# An antibody Fv against a Micrococcaceae protein

## The starting interface

The target is a protein-tyrosine-phosphatase-like N-terminal domain-containing protein from Micrococcaceae, possibly just one domain of it.

Target sequence: MGVSEEVRALSAVVDRLAERHPGVSRQVIEDVVQEEHRSLDRGRVRDFVPILVEHAARDRLHSFR

Starting antibody Fv: VH: QLQLQESGPGLVKPSETLTLTCTVSGGSISDSKYDWVWIRQPPGKGLEWIGHITHRGNPEYNPSLKSRVTVSVDTSKNQFSLKLNSVAATDTALYYCAREYFGIFERFIDIWGQGTLVTVSS VL: QSALTQPASVSGSPGQSITISCTGTSSDIEGNDFISWYQQHPGKAPELMIYKVSKRPSGVSDRFSGSKSGNTASLTISGLQAEDEADYYCSSLSDDGNWVFGGGTKLTVL

Co-folded model of the target and the binder:
């Protein structure tokens, strides 16, 4: 997965999380997604990065309830 | 204010190893928003990205150089370093260290060191 | 690795506007928002003038603007001044995560 495809996939992650968490500002969602994205090591297969980020971000956003 | 300063030898003999260090002041090399970059510029020529090291210490390199290059970080000294093995005359250049902001949607190199000239000569 | 093509030189008179082009592939430019412009005065390090195609860092004059159309990114300098005389480099982030630079353009103010 190249940089452009990864960026598009992560943009879609932000969009889905915003739809599922309407009580959370988009900026908070973007910050969480950004943090989870930066926590991943380079050694991971990049094709799984958006899935891993969404899962971790969703779990964090659930605790904001 | 964050500043970057390159240090190392100005003269290296062919086939030897070039080692440069970049000292970061006014900020932390461990800041998760930033990667730390090496770029070079042969005299009178353009800029070439050498590689970077992430805030977690994971390097990535220009494929054309990766067999000879190592980038590392020393968080206790707030420094990152470049090693380039088996240098030749074509490695003569101004070497810059720099800071890259790494966001999902914004990425850019915003702060550069002053550069240090390295000459490869017998 | 793809190359970004810039004119070797451009010139303008004080008060005029000039545009510097940066042409690449669709992955370099058209489909890529990580496009930056750097100004380099003689003997100095490069300075970031534009990022994300068209954004200015704090402290950069609004005389500098960036845009893209198709496979060409453009830096426009309006109200040209003597201190704008410098080398200008475009850059884009390749899909492999490498920063790629254009060959540079020397701007002369006549």
């Amino acid at each position: 997965m190249g940089v452009s495809e990864e960026v598009r996939a992560l943009s879609a992650v932000v969009d889905r999380l915003a739809e599922r968490h309407p009580g959370v500002s988009r900026q908070v969602i973007e910050d969480v997604v950004q943090e989870e994205h930066r926590s991943l090591d380079r050694g991971r297969v990049r094709d799984f990065v958006p899935i891993l980020v969404e899962h971790a971000a969703r779990d964090r956003l659930h605790s904001f309830r | 204010q964050l500043q970057l300063q390159e240090s190392g030898p100005g003269l290296v003999k062919p086939s030897e190893t070039l080692t440069l260090t970049c000292t970061v002041s006014g900020g932390s090399i461990s800041d998760s928003k930033y990667d730390w970059v090496w770029i070079r510029q042969p005299p009178g020529k353009g800029l070439e990205w050498i590689g970077h090291i992430t805030h977690r210490g994971n390097p990535e390199y220009n494929p054309s150089l990766k067999s000879r290059v190592t980038v590392s970080v020393d968080t206790s000294k707030n420094q990152f370093s470049l090693k380039l093995n088996s240098v030749a005359a074509t490695d003569t250049a101004l070497y810059y260290c720099a800071r890259e902001y790494f966001g999902i949607f914004e990425r850019f190199i915003d702060i550069w060191g002053q550069g240090t000239l390295v000459t490869v000569s017998s | 690795q793809s190359a970004l093509t810039q004119p070797a030189s451009v010139s303008g008179s004080p008060g005029q506007s000039i545009t510097i082009s940066c042409t690449g592939t669709s992955s370099d430019i058209e489909g890529n928002d990580f496009i930056s412009w750097y100004q380099q005065h003689p003997g100095k390090a490069p300075e970031l003038m534009i990022y994300k195609v068209s954004k200015r860092p704090s402290g950069v004059s609004d005389r500098f603007s960036g845009s893209k159309s198709g496979n060409t990114a453009s830096l426009t300098i309006s109200g040209l001044q003597a201190e704008d005389e410098a080398d200008y480099y475009c850059s884009s982030l390749s899909d492999d995560g490498n920063w790629v630079f254009g060959g540079g353009t020397k701007l002369t103010v006549l």

All structures and interface effects described here are computed, not measured. Numbering is sequential along each chain. Binder residues are marked heavy or light, and the rest belong to the target.

In the starting design, CDR-H3 lies against the target's helices. Heavy Phe102 rests on His37 and Arg38, heavy Ile104 sits among Leu10, Val33, Gln34 and His37, and heavy Phe105 meets Val7 and Ser11. Heavy Asp35 forms a salt bridge with Arg38, as heavy Glu60 does with Arg42. Near the target's N-terminus, light Phe34 covers Val3 and Val7, while light Asp95 hydrogen-bonds to Val3 and Ser4.

Each trial modifies the baseline, meaning the best design so far.

## CDR-L1 and CDR-H2

What does light Gly31 to Asn do in CDR-L1? The replacement is predicted to be harmless, with no gain, so the baseline stays. Both residues only graze target Ser4, suggesting that the added amide finds no useful partner at this edge.

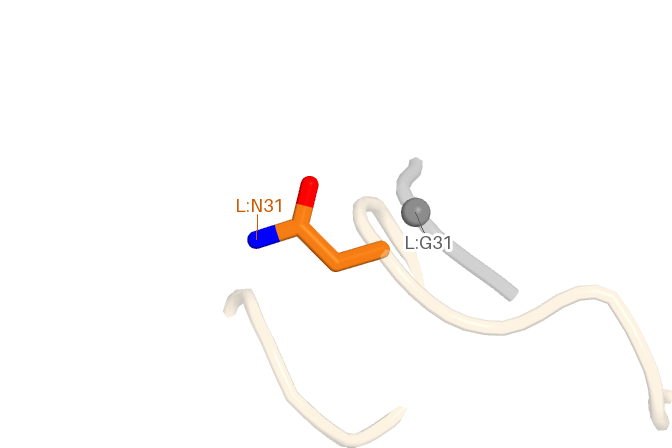
Light Gly31 to Asn, with old in gray and new in orange; target residues, blue in close-ups, are too distant to appear here. Each close-up shows one of several predicted models, with close polar atoms joined by dashes; a bond that most other predictions lack is treated as absent in the text.

How does heavy Arg56 to Lys fare in CDR-H2? It is predicted to be tolerated, leaving the baseline unchanged. Arginine skims the target from Arg38 to Asp41, whereas lysine hydrogen-bonds to the Ser39 backbone and leans on Asp41. Heavy Asp35 also gains a salt bridge with Arg42. The charge is conserved, but the contacts do not explain why these additions bring no benefit.

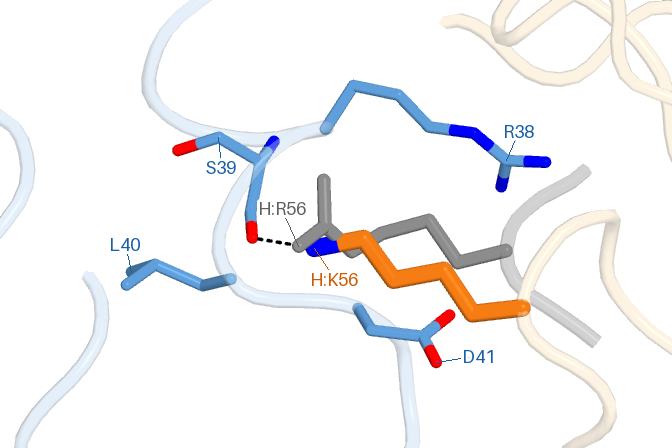
Heavy Arg56 to Lys beside target Arg38, Ser39, Leu40 and Asp41.

What follows from heavy Asn58 to Arg in the same loop? The predicted effect is neutral, and the replacement is not kept. Either side chain lies against target Arg42, and heavy Tyr34 adds a backbone hydrogen bond to Arg38. The flexible new arginine may hold its charge far enough away to avoid repulsion.

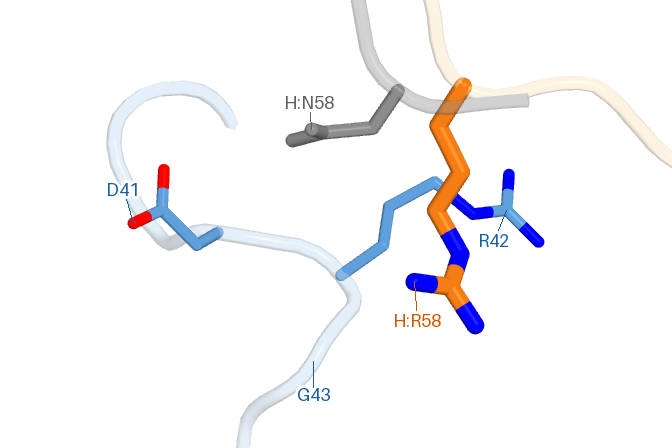
Heavy Asn58 to Arg near target Asp41, Arg42 and Gly43.

What happens when heavy Gly103 to Thr in CDR-H3 joins light Phe34 to Tyr in CDR-L1? The pair is predicted to destabilize the complex and is dropped. Threonine makes fuller contact with target Gln34, and light Asp33 gains a salt bridge with Arg8. However, tyrosine keeps Val7 without Val3, heavy Phe105 leaves Val7, and light Asp95 loses side-chain hydrogen bonds to the Val3 and Ser4 backbone. A polar hydroxyl may suit the valine patch poorly, though neither replacement is tested alone.

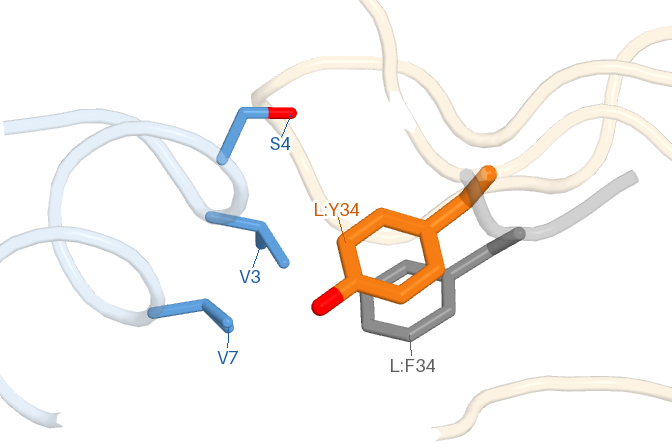
Light Phe34 to Tyr with target Val3, Ser4 and Val7.

## CDR-H3 and the target helices

What is the effect of heavy Phe105 to Trp in CDR-H3? It is predicted to stabilize the complex, and this design becomes the baseline. Phenylalanine lies against target Val7 and Ser11, while tryptophan hydrogen-bonds to Ser11 and reaches Val14 and Glu30. The indole probably suits this site because it combines a broad surface that spans the helices with an NH donor that phenylalanine lacks.

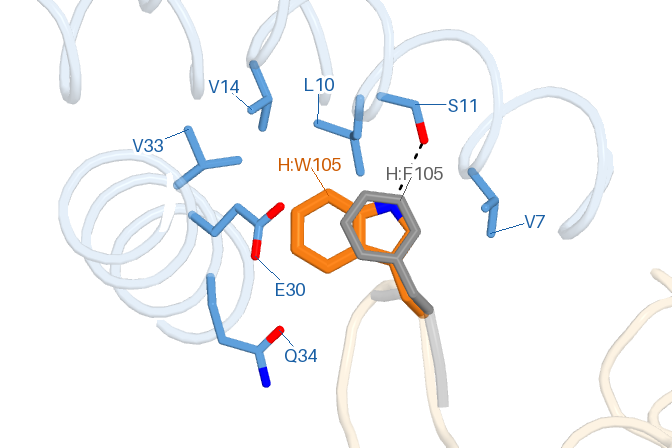
Heavy Phe105 to Trp among target Val7, Ser11, Val14 and Glu30.

How do heavy Tyr101 to Trp and heavy Arg107 to Lys, both in CDR-H3, compare with the baseline? They are predicted to be tolerated without advantage and are not carried forward. Tryptophan brushes target Gln34 where tyrosine has no lasting contact, and lysine sits more firmly on Val3 than arginine does. Meanwhile, heavy Phe102 loses its packing against His37 and Arg38, so gains and losses may cancel.

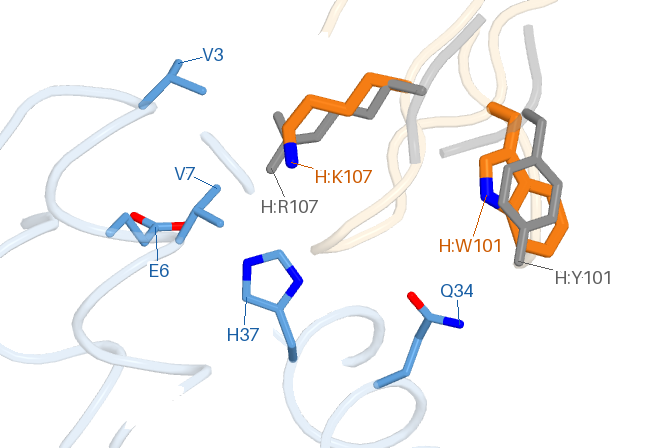
Heavy Tyr101 to Trp and heavy Arg107 to Lys, with target Val3, Val7, Gln34 and His37.

What comes of combining heavy Arg56 to Ser in CDR-H2 with heavy Trp105 to Phe and heavy Arg107 to Tyr in CDR-H3? The set is predicted to be severely damaging, so the baseline holds. Serine gives up the contacts that arginine now makes with target Ser39 and Asp41. Phenylalanine touches Ser11 and Glu30 but loses Val14 and the Ser11 hydrogen bond. Although tyrosine settles on Val3, backbone hydrogen bonds vanish between heavy Ile104 and Gln34 and between light Asp95 and Val3. Removing the indole probably contributes, but its share is not isolated.

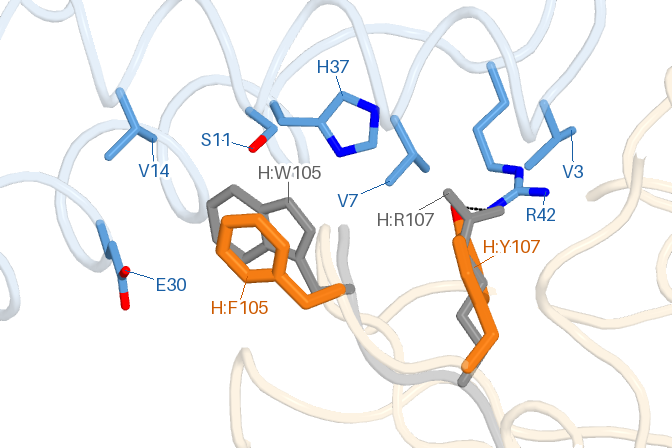
Heavy Trp105 to Phe and heavy Arg107 to Tyr, with target Val3, Ser11, Val14 and Glu30.

What if heavy Trp105 to Phe comes with light Asp95 to Thr in CDR-L3? This pairing is predicted to be harmful and is discarded. Phenylalanine still meets target Ser11, but without the hydrogen bond or the reach to Val14 and Glu30. Threonine stays against Gly2 yet loses the backbone hydrogen bond with Val3, perhaps because its branched side chain shifts the loop. Either loss could matter.

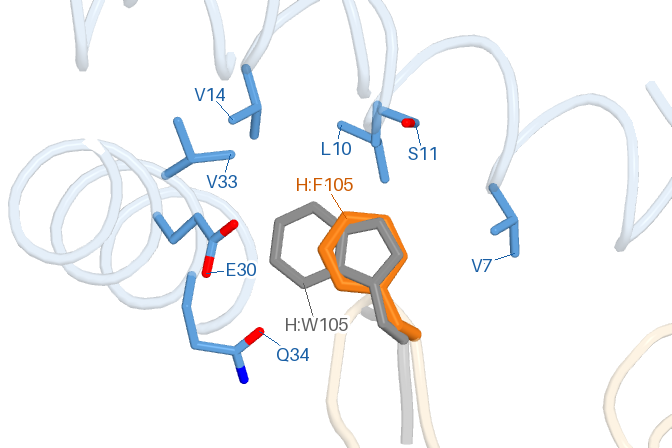
Heavy Trp105 to Phe among target Val7, Ser11, Val14 and Glu30.

## Around target Arg38, Asp41 and Arg42

What does heavy Arg56 to Ser do alone? It is predicted to be harmless, though it does not displace the baseline. Serine trades arginine's packing and its bond to the target Ser39 backbone for a hydrogen bond with Asp41. Arginine, lysine and serine thus all seem acceptable here, which points to the other replacements, or their combination, as the trouble in the earlier triple change.

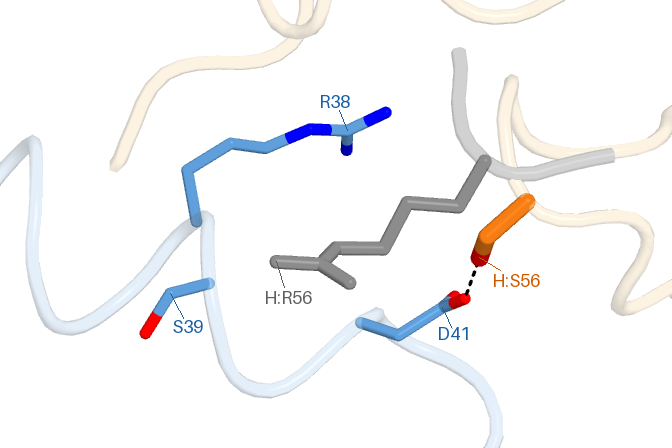
Heavy Arg56 to Ser beside target Arg38, Ser39 and Asp41.

How does the complex respond to heavy Ser32 to Glu in CDR-H1, plus heavy Glu100 to Gln and heavy Phe102 to Glu in CDR-H3? Its predicted stability is about the same, and the baseline remains. Heavy position 32 bonds to target Arg38 through its backbone with either side chain. Glutamine forfeits a salt bridge with Arg42, but heavy Glu102 supplies a substitute, staying against Arg38 while leaving His37. Heavy Tyr101 also gains a hydrogen bond to Gln34. Relocating the negative charge may preserve what Arg42 needs.

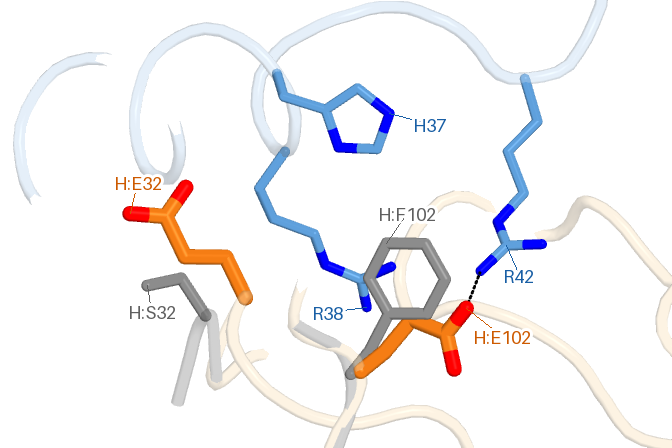
Heavy Phe102 to Glu and heavy Ser32 to Glu, with target His37, Arg38 and Arg42.

What results from heavy Ile109 to Phe in CDR-H3 together with light Gly97 to Asp in CDR-L3? The pair is predicted to be advantageous, and both enter the baseline. Heavy position 109 has no persistent target contact before or after. Aspartate rests against Val3, where glycine only skims Val3 and Arg42, and light Leu93 now meets Val3 too. Closer packing and an acid near Arg42 could explain the gain, but an indirect effect of phenylalanine is also possible.

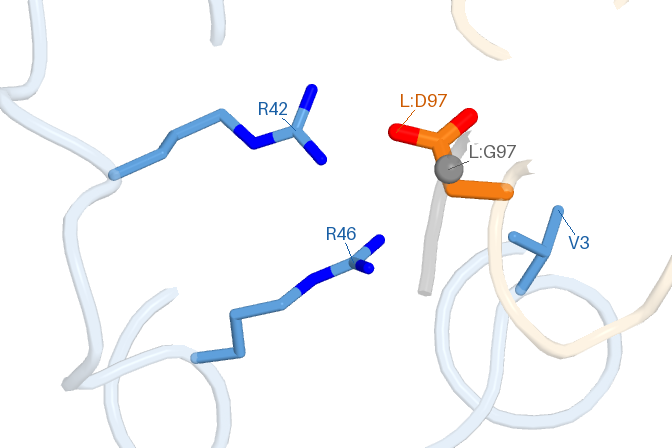
Light Gly97 to Asp near target Val3, Arg42 and Arg46.

What do heavy Tyr34 to Pro in CDR-H1 and heavy Phe102 to Pro in CDR-H3 do together? They are predicted to destabilize the complex greatly, and neither is kept. Their respective backbone hydrogen bonds to target Arg38 and Gln34 survive, but the phenyl ring's packing against His37, Arg38 and Arg42 disappears. Heavy His55 loses its bond to Arg38 and light Leu93 leaves Val3, although heavy Asp35 gains a salt bridge with Arg42. Lost surface and proline's constrained backbone may both contribute.

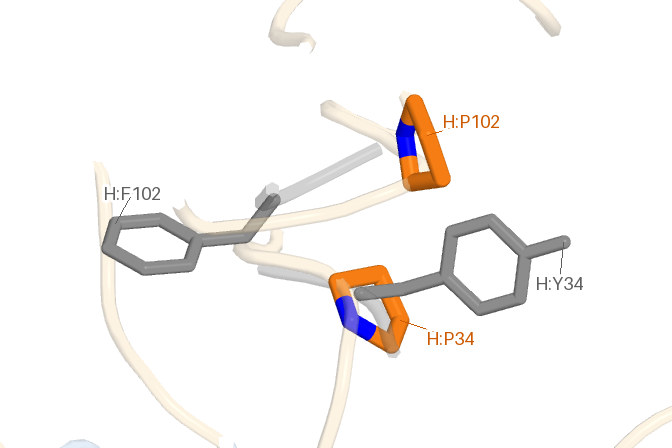
Heavy Phe102 to Pro and heavy Tyr34 to Pro, with the old binder overlaid on the new pose and no target residue near enough to draw.

## The light chain and the target's N-terminus

How do light Phe34 to Met in CDR-L1 and light Asp95 to Trp in CDR-L3 fare? The combination is predicted to be very harmful and is set aside. Methionine hardly reaches target Val7, whereas the ring covers Val3 and Val7. Tryptophan leans on Ser4 but gives up the Gly2 contact and the hydrogen bonds to Val3 and Ser4. Light Leu93 also leaves Val3, while heavy Ile104 picks up Val7. Aspartate suits the exposed backbone NH groups at the start of a helix, a role that an indole is unlikely to fill.

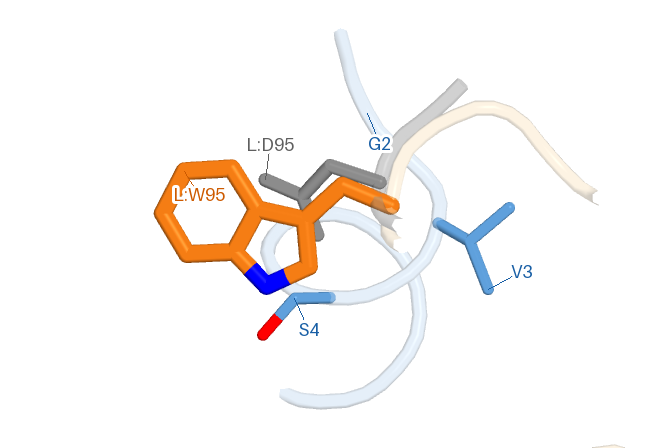
Light Asp95 to Trp beside target Gly2, Val3 and Ser4.

What about heavy Phe102 to Trp in CDR-H3 with light Asp95 to Tyr in CDR-L3? These replacements are predicted to be damaging, and the baseline stands. Tryptophan retains target His37 and Arg38 but loses Arg42 and the backbone bond to Gln34. Tyrosine merely brushes Val3, with none of aspartate's hydrogen bonds. This again suggests a need for aspartate, although the heavy-chain change may share responsibility.

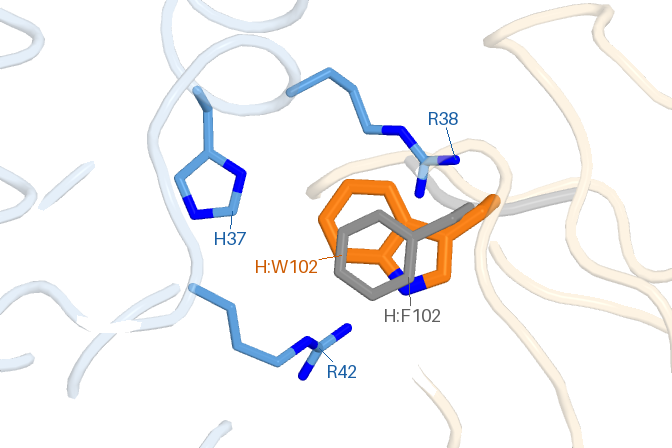
Heavy Phe102 to Trp with target His37, Arg38 and Arg42.

What happens with heavy Glu60 to Asn in CDR-H2, plus light Leu93 to Met and light Ser94 to Thr in CDR-L3? Together they are predicted to be helpful, and all join the baseline. Locally, little changes: heavy Glu60 by now has no stable target contact, nor does asparagine, while light position 93 still rests on Val3 and light position 94 still grazes it. Elsewhere, heavy Asp35 gains a salt bridge with Arg42, heavy His52 meets Arg42, and heavy Thr54 hydrogen-bonds to Asp41. Hydrogen bonds from heavy Tyr34 and heavy His55 to Arg38, and from heavy Phe102 to Gln34, are lost. The benefit may come from settling toward the target's loop, but no single replacement can be credited.

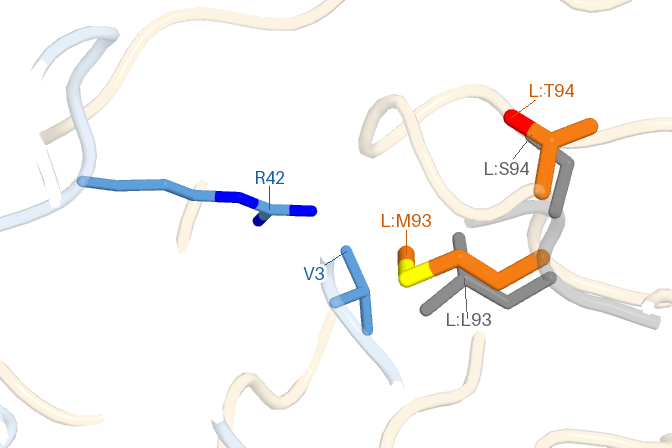
Light Leu93 to Met and light Ser94 to Thr, near target Val3 and Arg42.

What is the joint effect of heavy His55 to Gln in CDR-H2, heavy Trp105 to Asn in CDR-H3 and light Phe34 to Trp in CDR-L1? They are predicted to destabilize the complex sharply and are not adopted. Neither residue at heavy position 55 engages the target steadily, and the light-chain tryptophan still covers Val3 and Val7, though light Met93 leaves Val3. Asparagine only grazes Val7, surrendering the Ser11 hydrogen bond and the packing against Val14, Glu30 and Gln34. That loss is the likeliest cause, since asparagine can donate hydrogen bonds but seems too small for this site.

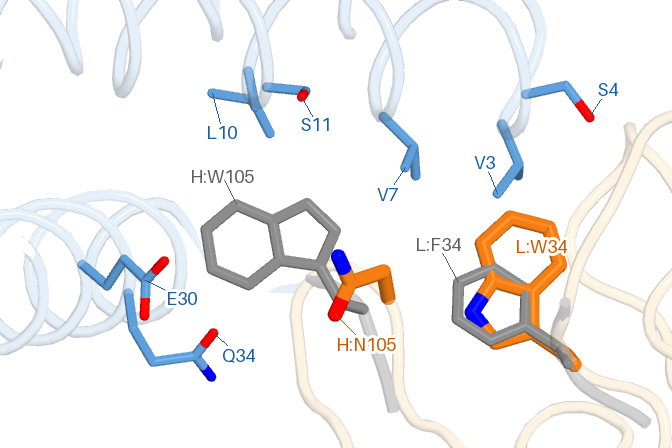
Heavy Trp105 to Asn and light Phe34 to Trp, with target Val3, Val7, Ser11, Glu30 and Gln34.

## The whole interface

The best design carries heavy Glu60 to Asn, heavy Phe105 to Trp, heavy Ile109 to Phe, light Leu93 to Met, light Ser94 to Thr and light Gly97 to Asp. It is predicted to form a far more favorable complex than the starting design, and its interface is modelled with confidence.

Final sequence: VH: QLQLQESGPGLVKPSETLTLTCTVSGGSISDSKYDWVWIRQPPGKGLEWIGHITHRGNPNYNPSLKSRVTVSVDTSKNQFSLKLNSVAATDTALYYCAREYFGIWERFFDIWGQGTLVTVSS VL: QSALTQPASVSGSPGQSITISCTGTSSDIEGNDFISWYQQHPGKAPELMIYKVSKRPSGVSDRFSGSKSGNTASLTISGLQAEDEADYYCSSMTDDDNWVFGGGTKLTVL

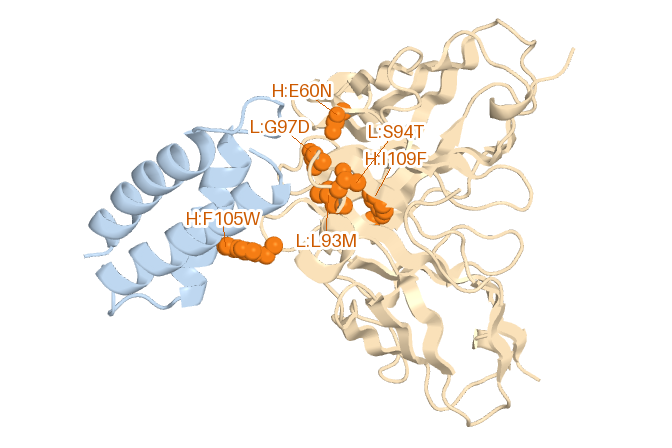
The final complex, with the target pale blue, the binder pale orange and side chains that differ from the start as orange spheres.

Against the target's helices, the predictions favor a large aromatic hydrogen-bond donor at heavy position 105, where tryptophan is the only gain shown in isolation. Heavy Ile104, never varied, supplies neighboring hydrophobic packing.

Around target Arg38 and Arg42, they favor acidic partners, provided in the final model by heavy Asp35, heavy Glu100 and light Asp97. Heavy position 102 appears to need a side chain that reaches both arginines, whether phenylalanine or, with accompanying changes, glutamate. Heavy positions 56 and 58 and light position 31 accept the polar alternatives tried.

At the target's N-terminus, the predictions favor light Asp95 for hydrogen bonding, with hydrophobic light Phe34 and light Met93 on the valine patch. They disfavor designs that shrink heavy Trp105, put proline at heavy positions 34 and 102, or replace light Phe34 or light Asp95, although these cautions rest largely on combined replacements.